The target was a bacterial UPF0033 domain-containing protein: MKADKTLDIKGQVCPYTFVRSKLAIEKMSLGEVLEIITDHRPASENVPKSMENEGQKVLKIEQTAEKEWRILVRKDREKKK

The starting binder was an antibody Fv: VH: QVQLQESGPGLVKPSETLSLTCTVSGFSMSDYLLHWVRQAPGKGLEWLGVINYFGNYLYNTPFTSRLTISVDTSKNQFSLKLSSVTAADTAVYYCARSKGEPFDHWGQGTLVTVSS VL: EIVLTQSPDFQSVTPKEKVTITCRASQSSDSPLHWYQQKPDQSPKLLIKHASELASGIPSRFSGSGSGTDFTLTINSLEAEDAATYYCQQLDSKPETFGQGTKLEIK

Predicted complex (target, then binder):
Amino acid sequence: MKADKTLDIKGQVCPYTFVRSKLAIEKMSLGEVLEIITDHRPASENVPKSMENEGQKVLKIEQTAEKEWRILVRKDREKKK
Amino acid sequence: QVQLQESGPGLVKPSETLSLTCTVSGFSMSDYLLHWVRQAPGKGLEWLGVINYFGNYLYNTPFTSRLTISVDTSKNQFSLKLSSVTAADTAVYYCARSKGEPFDHWGQGTLVTVSS
Amino acid sequence: EIVLTQSPDFQSVTPKEKVTITCRASQSSDSPLHWYQQKPDQSPKLLIKHASELASGIPSRFSGSGSGTDFTLTINSLEAEDAATYYCQQLDSKPETFGQGTKLEIK
């Protein structure tokens, strides 16, 4: 599955991981896919949960290395004005 | 206008729990990270921790066993509890917000003195 | 853990002088560096964000520069109200870090 944008947040920890992910997806168009790369295991759970709570669609969460996760999120909701 | 305002007791006895509340207005808590920072008299700034509106938090390492930060979005408040205080915890306590990275707004600060 | 070391710790300055304050990180980081001004008995105020961008309402006599491990705050023509303590800050994957502060006083 291909992403329209990639956000590399290796070295970041919660709650900063979600803030940076939210800022990235807010700049994207509806239906676009954001790829998020993290090396922080709690973020591999918390970022997807938070994205779904805000109305975006988590398409995939996979561990790509011992301490690396790839999260794919589709933008399904615009930010309220 | 954006406002953050600290409140709570100014005097706390040693070994007890310091408890403060920050009340916010003029912005949505869901858009920002919310921080506690303190400054002992004549000293520099010391970051204590951060919380978001979901309740996800991170504490500065020396405080992990004593610090609790919590949020109540229905009241536009987030709070600080620091247990087992000593005179070393005497400081001005600030709340602040960030979006992305800089702390763009701070409260006025409240002095908490730990004394018998 | 990144340590931010400011220089000088204290400087007595004359109005209209150019003043330079430095902040050195113990290791390089991708996180931008920010500067805060704290006047006596007041809370800190954001002065410069992202090393070089003036915050809203900050006079143009303030400027910032630097990258990597070495950062500089400059006050081009010091005014009396600039007597304050200045802190650098870097947000990183580690806990938030402030420099120890640089106090400027008027001669």

Antibody residues are marked HC (heavy chain) or LC (light chain) and numbered sequentially along each chain; unmarked residues belong to the target. The site comprised a loop (G11 to C14), the following helix (including P15, Y16, F18, V19, R20 and L23), and another helical stretch bearing N46, S50, N53 and E54. All structures and binding effects described here came from prediction, not measurement.

In step 1, the LC S93N variant was predicted to bind about as well as the starting design. The asparagine, in CDR-L3, kept serine's hydrogen bond to the G11 backbone and added packing against Q12. This brought no evident benefit, and the starting design remained the current lead.

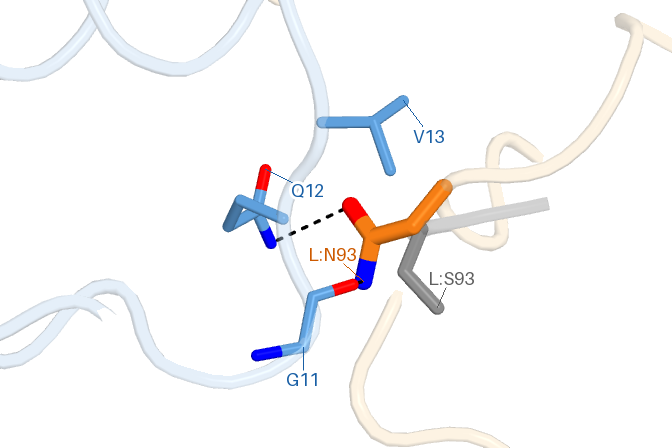
LC S93N beside G11, Q12 and V13, with the old side chain gray, the new one orange and target residues blue. Throughout, dashed lines are the polar contacts of just the one model drawn; the discussion ignores those that don't recur across predictions.

In step 2, HC Y53N + N56Y + G100S was a setback for predicted binding. HC Y53 had hydrogen-bonded to E54, while HC N56 only grazed P15 and S50, and HC G100 grazed V19. The variant could not be placed reliably on the target, so its contacts offered no explanation, and it was dropped.

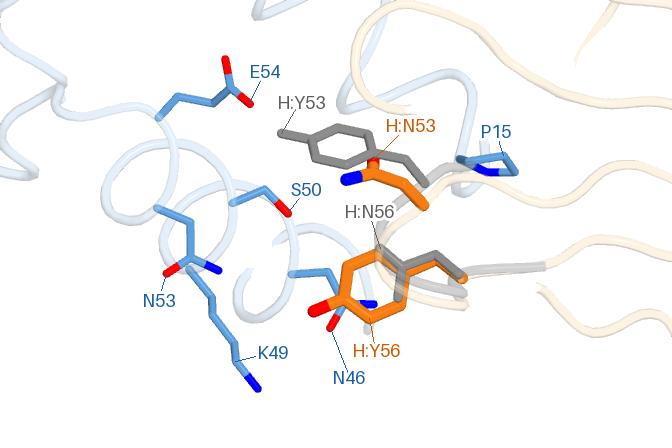
HC N56Y and HC Y53N with P15, N46, S50, N53 and E54.

Modelled binding after step 3, HC D31E + HC H35S + LC S93L, was worse than that of the current lead. The original residues had supplied, respectively, a salt bridge to K22, packing on Y16 and a hydrogen bond to G11. No dependable complex emerged, and no single mutation could be blamed.

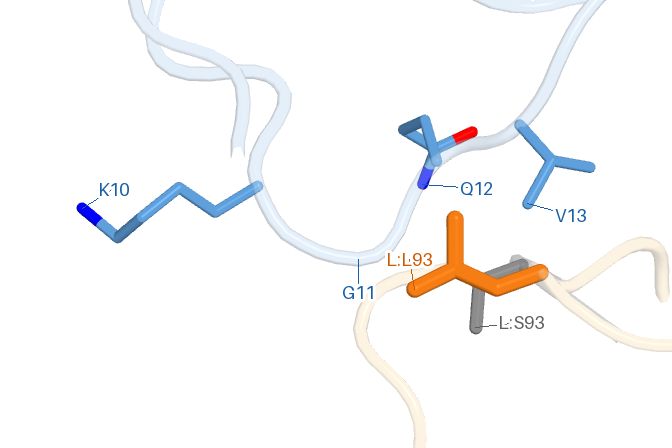
LC S93L near K10 to V13, with the variant laid onto the earlier design's pose.

Step 4, HC L33W + H35E, had an unfavorable computed effect on binding. In CDR-H1, HC L33 had rested against P15, Y16 and V19, and HC H35 against Y16. The new geometry was uncertain, but a bulky indole and a carboxylate may have been hard to accommodate on this largely nonpolar patch.

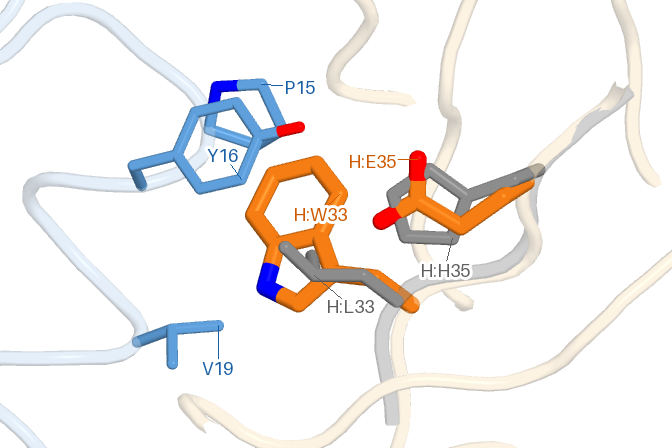
HC L33W + H35E near P15, Y16 and V19, superimposed on the earlier design's pose.

In step 5, the HC F54Y + LC S93G variant was predicted to bind better and became the current lead. Tyrosine preserved the ring's packing on F18, S50 and N53 and added a hydrogen bond to E54, while HC Y53 lost its own bond to that residue. The glycine exchanged serine's G11 contacts for a backbone-to-backbone hydrogen bond with V13. Either mutation, or both, could have supplied the gain.

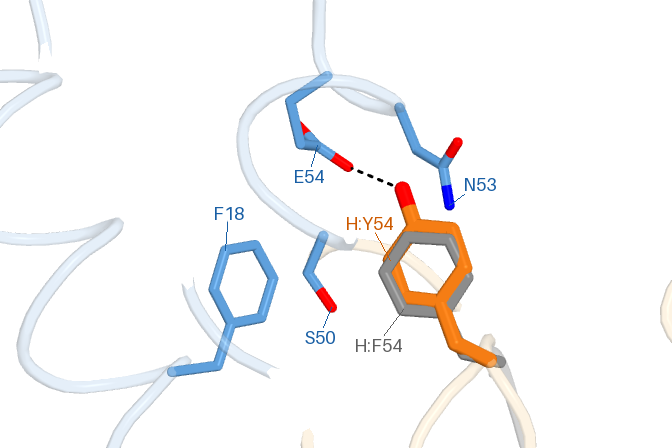
HC F54Y with F18, S50, N53 and E54.

In terms of predicted binding, step 6, HC N52D, was an improvement and was carried forward. This CDR-H2 residue lay against P15 both before and after, and nearby HC Y54 gained packing on E54. Aspartate keeps asparagine's size while adding a negative charge, but the contacts did not show why that was preferred.

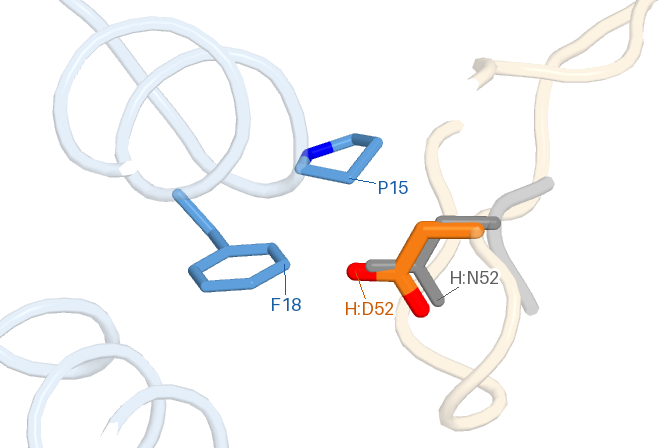
HC N52D beside P15 and F18.

Expected binding after step 7, HC L33F, was far worse than that of the current lead. Leucine had fitted against P15, Y16 and V19, whereas the variant had no trustworthy placement. Because phenylalanine is also hydrophobic, size or shape was the likely problem, as it may have been for tryptophan in step 4.

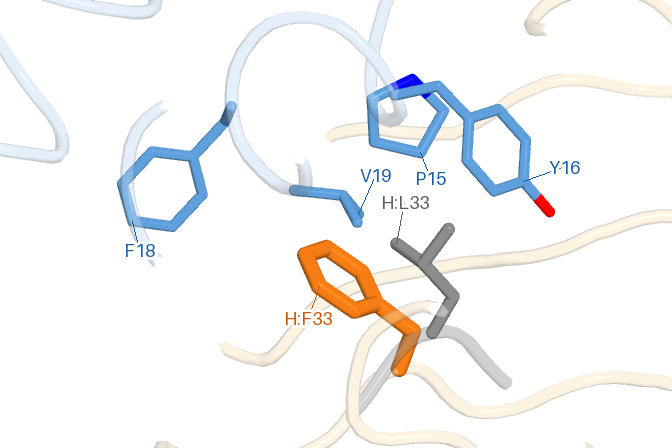
HC L33F with P15, Y16, F18 and V19.

Step 8, HC D52N + LC L91N + LC E96L, was strongly unfavorable for modelled binding. It reversed step 6 and altered two partners of Y16: LC L91, which had packed against it, and LC E96, which had hydrogen-bonded to it. Swapping their polar and nonpolar characters plausibly left Y16 poorly matched, although no reliable structure showed this.

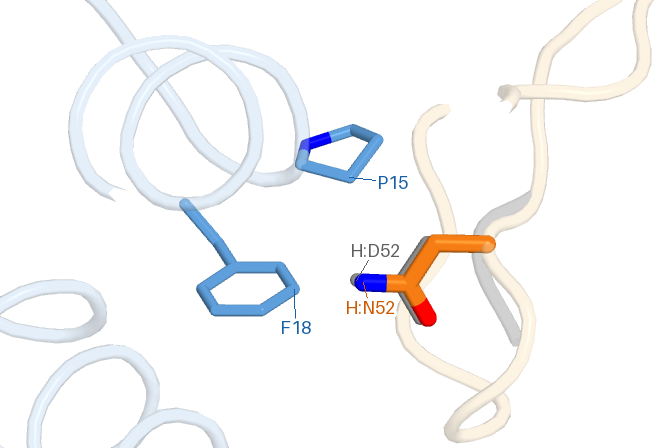
HC D52N near P15 and F18, with the variant overlaid on the earlier design's pose.

In step 9, the HC D52A variant was predicted to bind worse. Alanine scarcely reached P15. HC Y54 also lost its packing on S50 and N53 and its hydrogen bond to E54, while HC Y53 took up contacts with F18 and E54. The aspartate may therefore have helped position the surrounding loop.

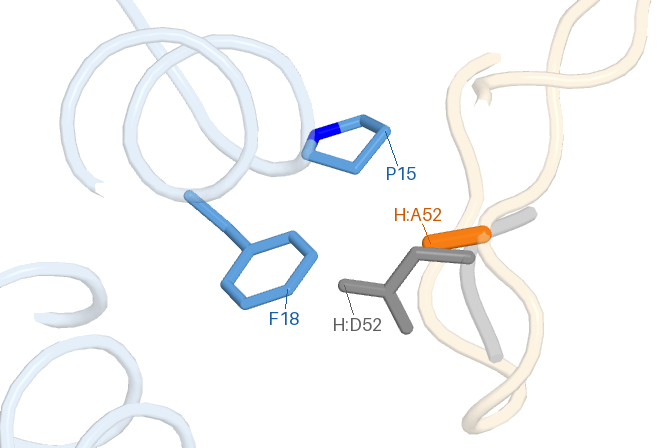
HC D52A beside P15 and F18.

For computed binding, step 10, HC L58W, was a move backward. In the current lead this leucine packed on Y16, but tryptophan lay against V13 instead. The new contact apparently did not repay the loss of the old one.

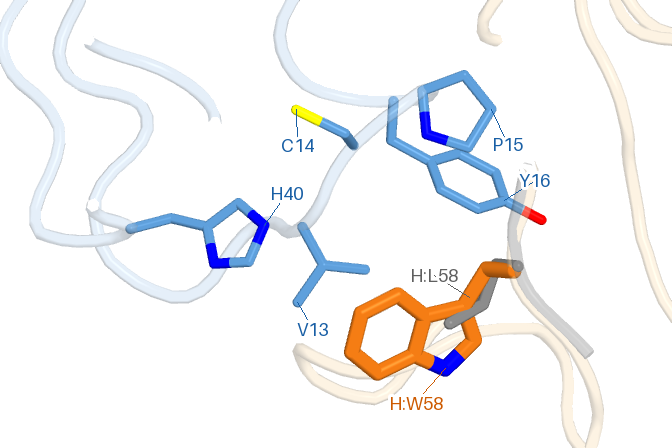
HC L58W with V13, C14, P15, Y16 and H40.

Predicted binding after step 11, HC Y54L + N56Q, was on par with the current lead, which stayed unchanged. Leucine retained packing on F18 and S50 but gave up N53 and E54. Glutamine traded asparagine's packing on N46 for a hydrogen bond to S50. Elsewhere, HC Y53 engaged F18 and E54, and LC D92 hydrogen-bonded to Q12, so gains and losses may have cancelled.

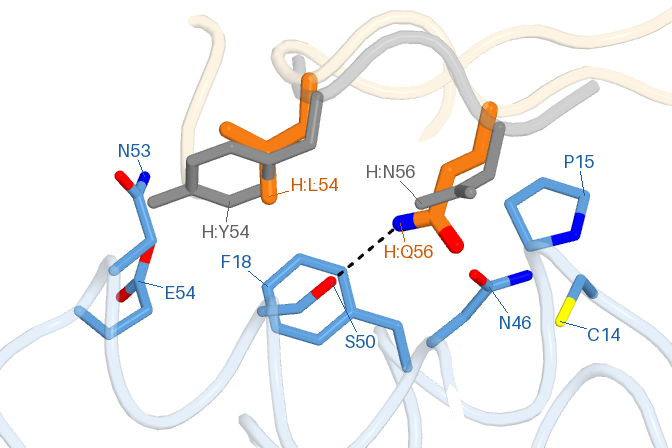
HC Y54L + N56Q with F18, N46, S50, N53 and E54.

Step 12, HC N56Q alone, was favorable for modelled binding and was kept. Longer by one methylene, glutamine maintained the packing on N46 and also hydrogen-bonded to it. Separating the pair in this way suggested that HC Y54L had offset a useful mutation in step 11.

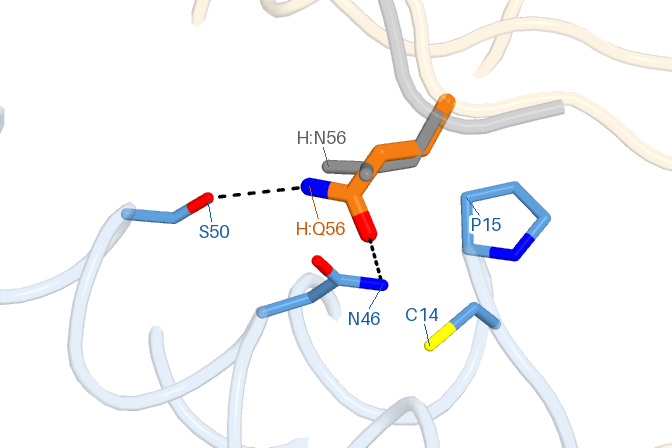
HC N56Q with C14, P15, N46 and S50.

In step 13, the HC Y57T + K99L + G100I variant was expected to bind better and became the current lead. HC position 57 only brushed C14 and P15 with either side chain. In CDR-H3, HC L99 kept lysine's packing on L23 without the positive charge, which in the starting design had lain near K79. HC I100 packed on R20 and L23, where glycine had made little contact. Better nonpolar coverage of the helix was a plausible cause, although no mutation was tested alone.

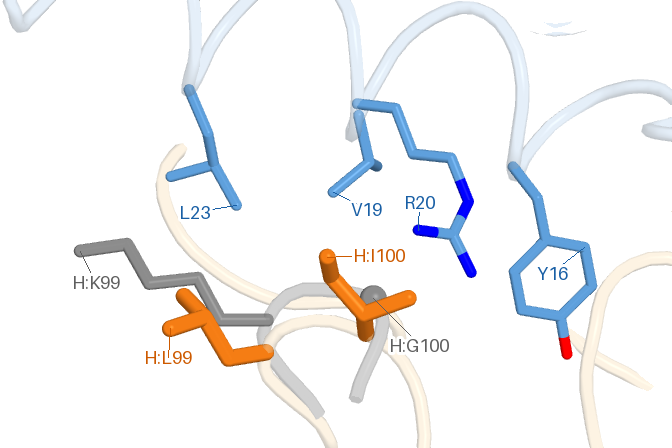
HC G100I and HC K99L with Y16, V19, R20 and L23.

In predicted binding, step 14, HC D52N + HC Y54F + LC G93S, was a large setback. These reversions preserved packing on P15, F18, S50 and N53, and restored the hydrogen bonds from LC S93 to G11 and HC Y53 to E54. However, HC position 54 lost its hold on E54, and HC Q56 its hydrogen bond to N46. As a group, the mutations from steps 5 and 6 evidently still mattered.

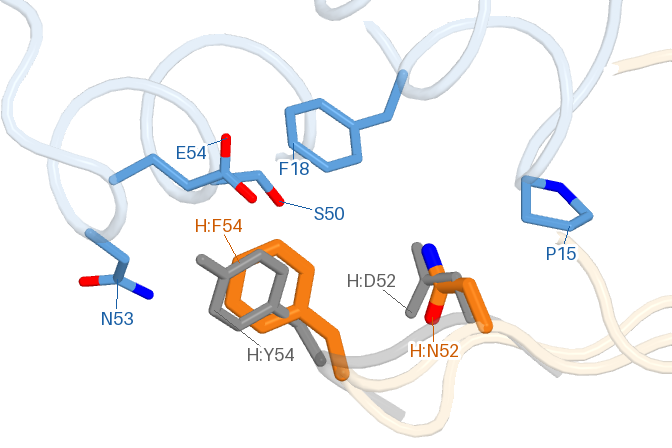
HC Y54F and HC D52N with P15, F18, S50, N53 and E54.

Computed binding after step 15, HC Y54L + L99K + I100S, was far worse than that of the current lead. HC L54 packed only on S50, HC K99 brought positive charge near K79, and HC S100 hardly met L23. The salt bridge from HC E101 to R20 also disappeared. New contacts from HC Y53 to F18, N53 and E54 seemingly could not compensate for losses in two loops.

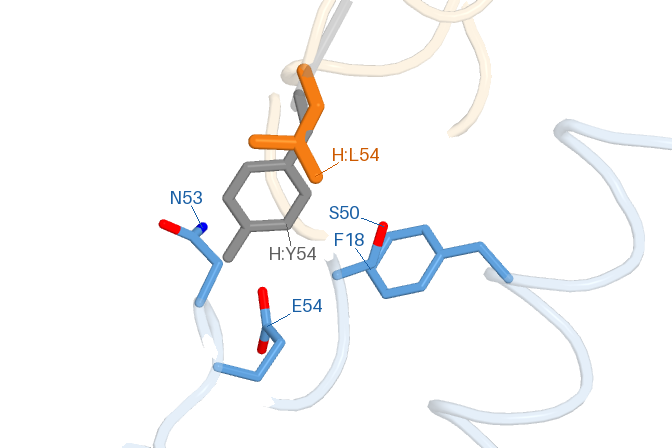
HC Y54L with F18, S50, N53 and E54.

Step 16, LC L91Y, was neutral for predicted binding and was not adopted. Tyrosine maintained the packing on Y16 and added a hydrogen bond to Q12, while HC L58 gained contacts with V13 and Y16. As in step 1, reaching Q12 brought no clear advantage.

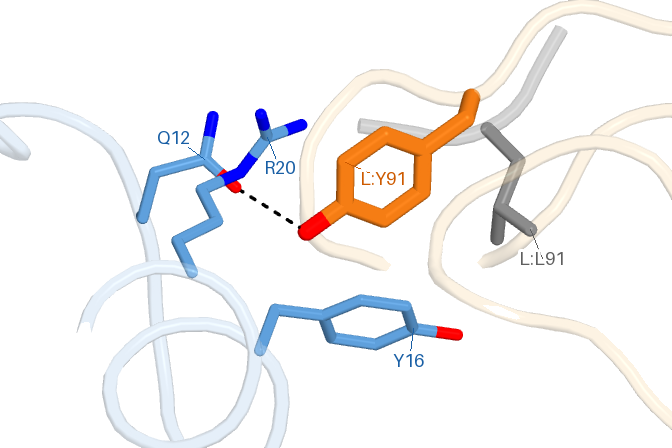
LC L91Y with Q12, Y16 and R20.

The best design was therefore that of step 13, which was predicted to bind far better than the start and had a confidently modelled interface. It carried HC N52D + F54Y + N56Q + Y57T + K99L + G100I together with LC S93G.

Its sequence was: VH: QVQLQESGPGLVKPSETLSLTCTVSGFSMSDYLLHWVRQAPGKGLEWLGVIDYYGQTLYNTPFTSRLTISVDTSKNQFSLKLSSVTAADTAVYYCARSLIEPFDHWGQGTLVTVSS VL: EIVLTQSPDFQSVTPKEKVTITCRASQSSDSPLHWYQQKPDQSPKLLIKHASELASGIPSRFSGSGSGTDFTLTINSLEAEDAATYYCQQLDGKPETFGQGTKLEIK

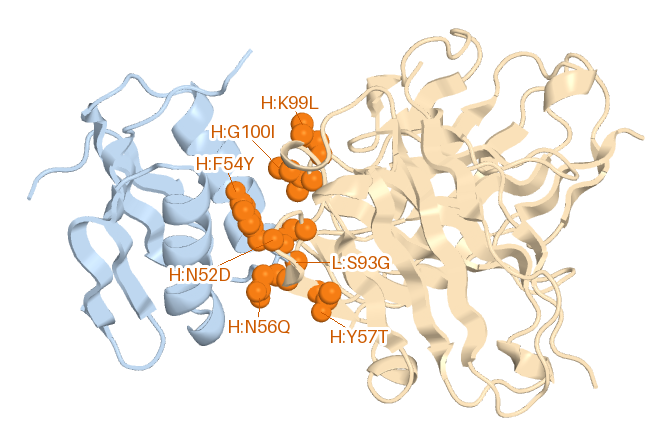
The whole final complex, with the target pale blue, the binder pale orange and side chains that differ from the start as orange spheres.

For this target, the predictions favored compact hydrophobic residues, HC L33 and HC V50, against P15 and Y16, with leucine or tyrosine at LC 91 packing on Y16 and LC E96 hydrogen-bonding to it. In CDR-H2 they favored aspartate at HC 52, a tyrosine at HC 54 spanning F18 to E54, and a glutamine at HC 56 reaching N46. Aliphatic residues at HC 99 and HC 100 against L23, beside the salt bridge from HC E101 to R20, were favored as part of a combination, as was glycine at LC 93.

The predictions argued against aromatic bulk at HC 33, tryptophan at HC 58 and alanine at HC 52. On the less certain evidence of combined mutations, they also discouraged positive charge near K79 and reversing the polarity of the residues around Y16. Extra contacts with Q12 offered no evident gain.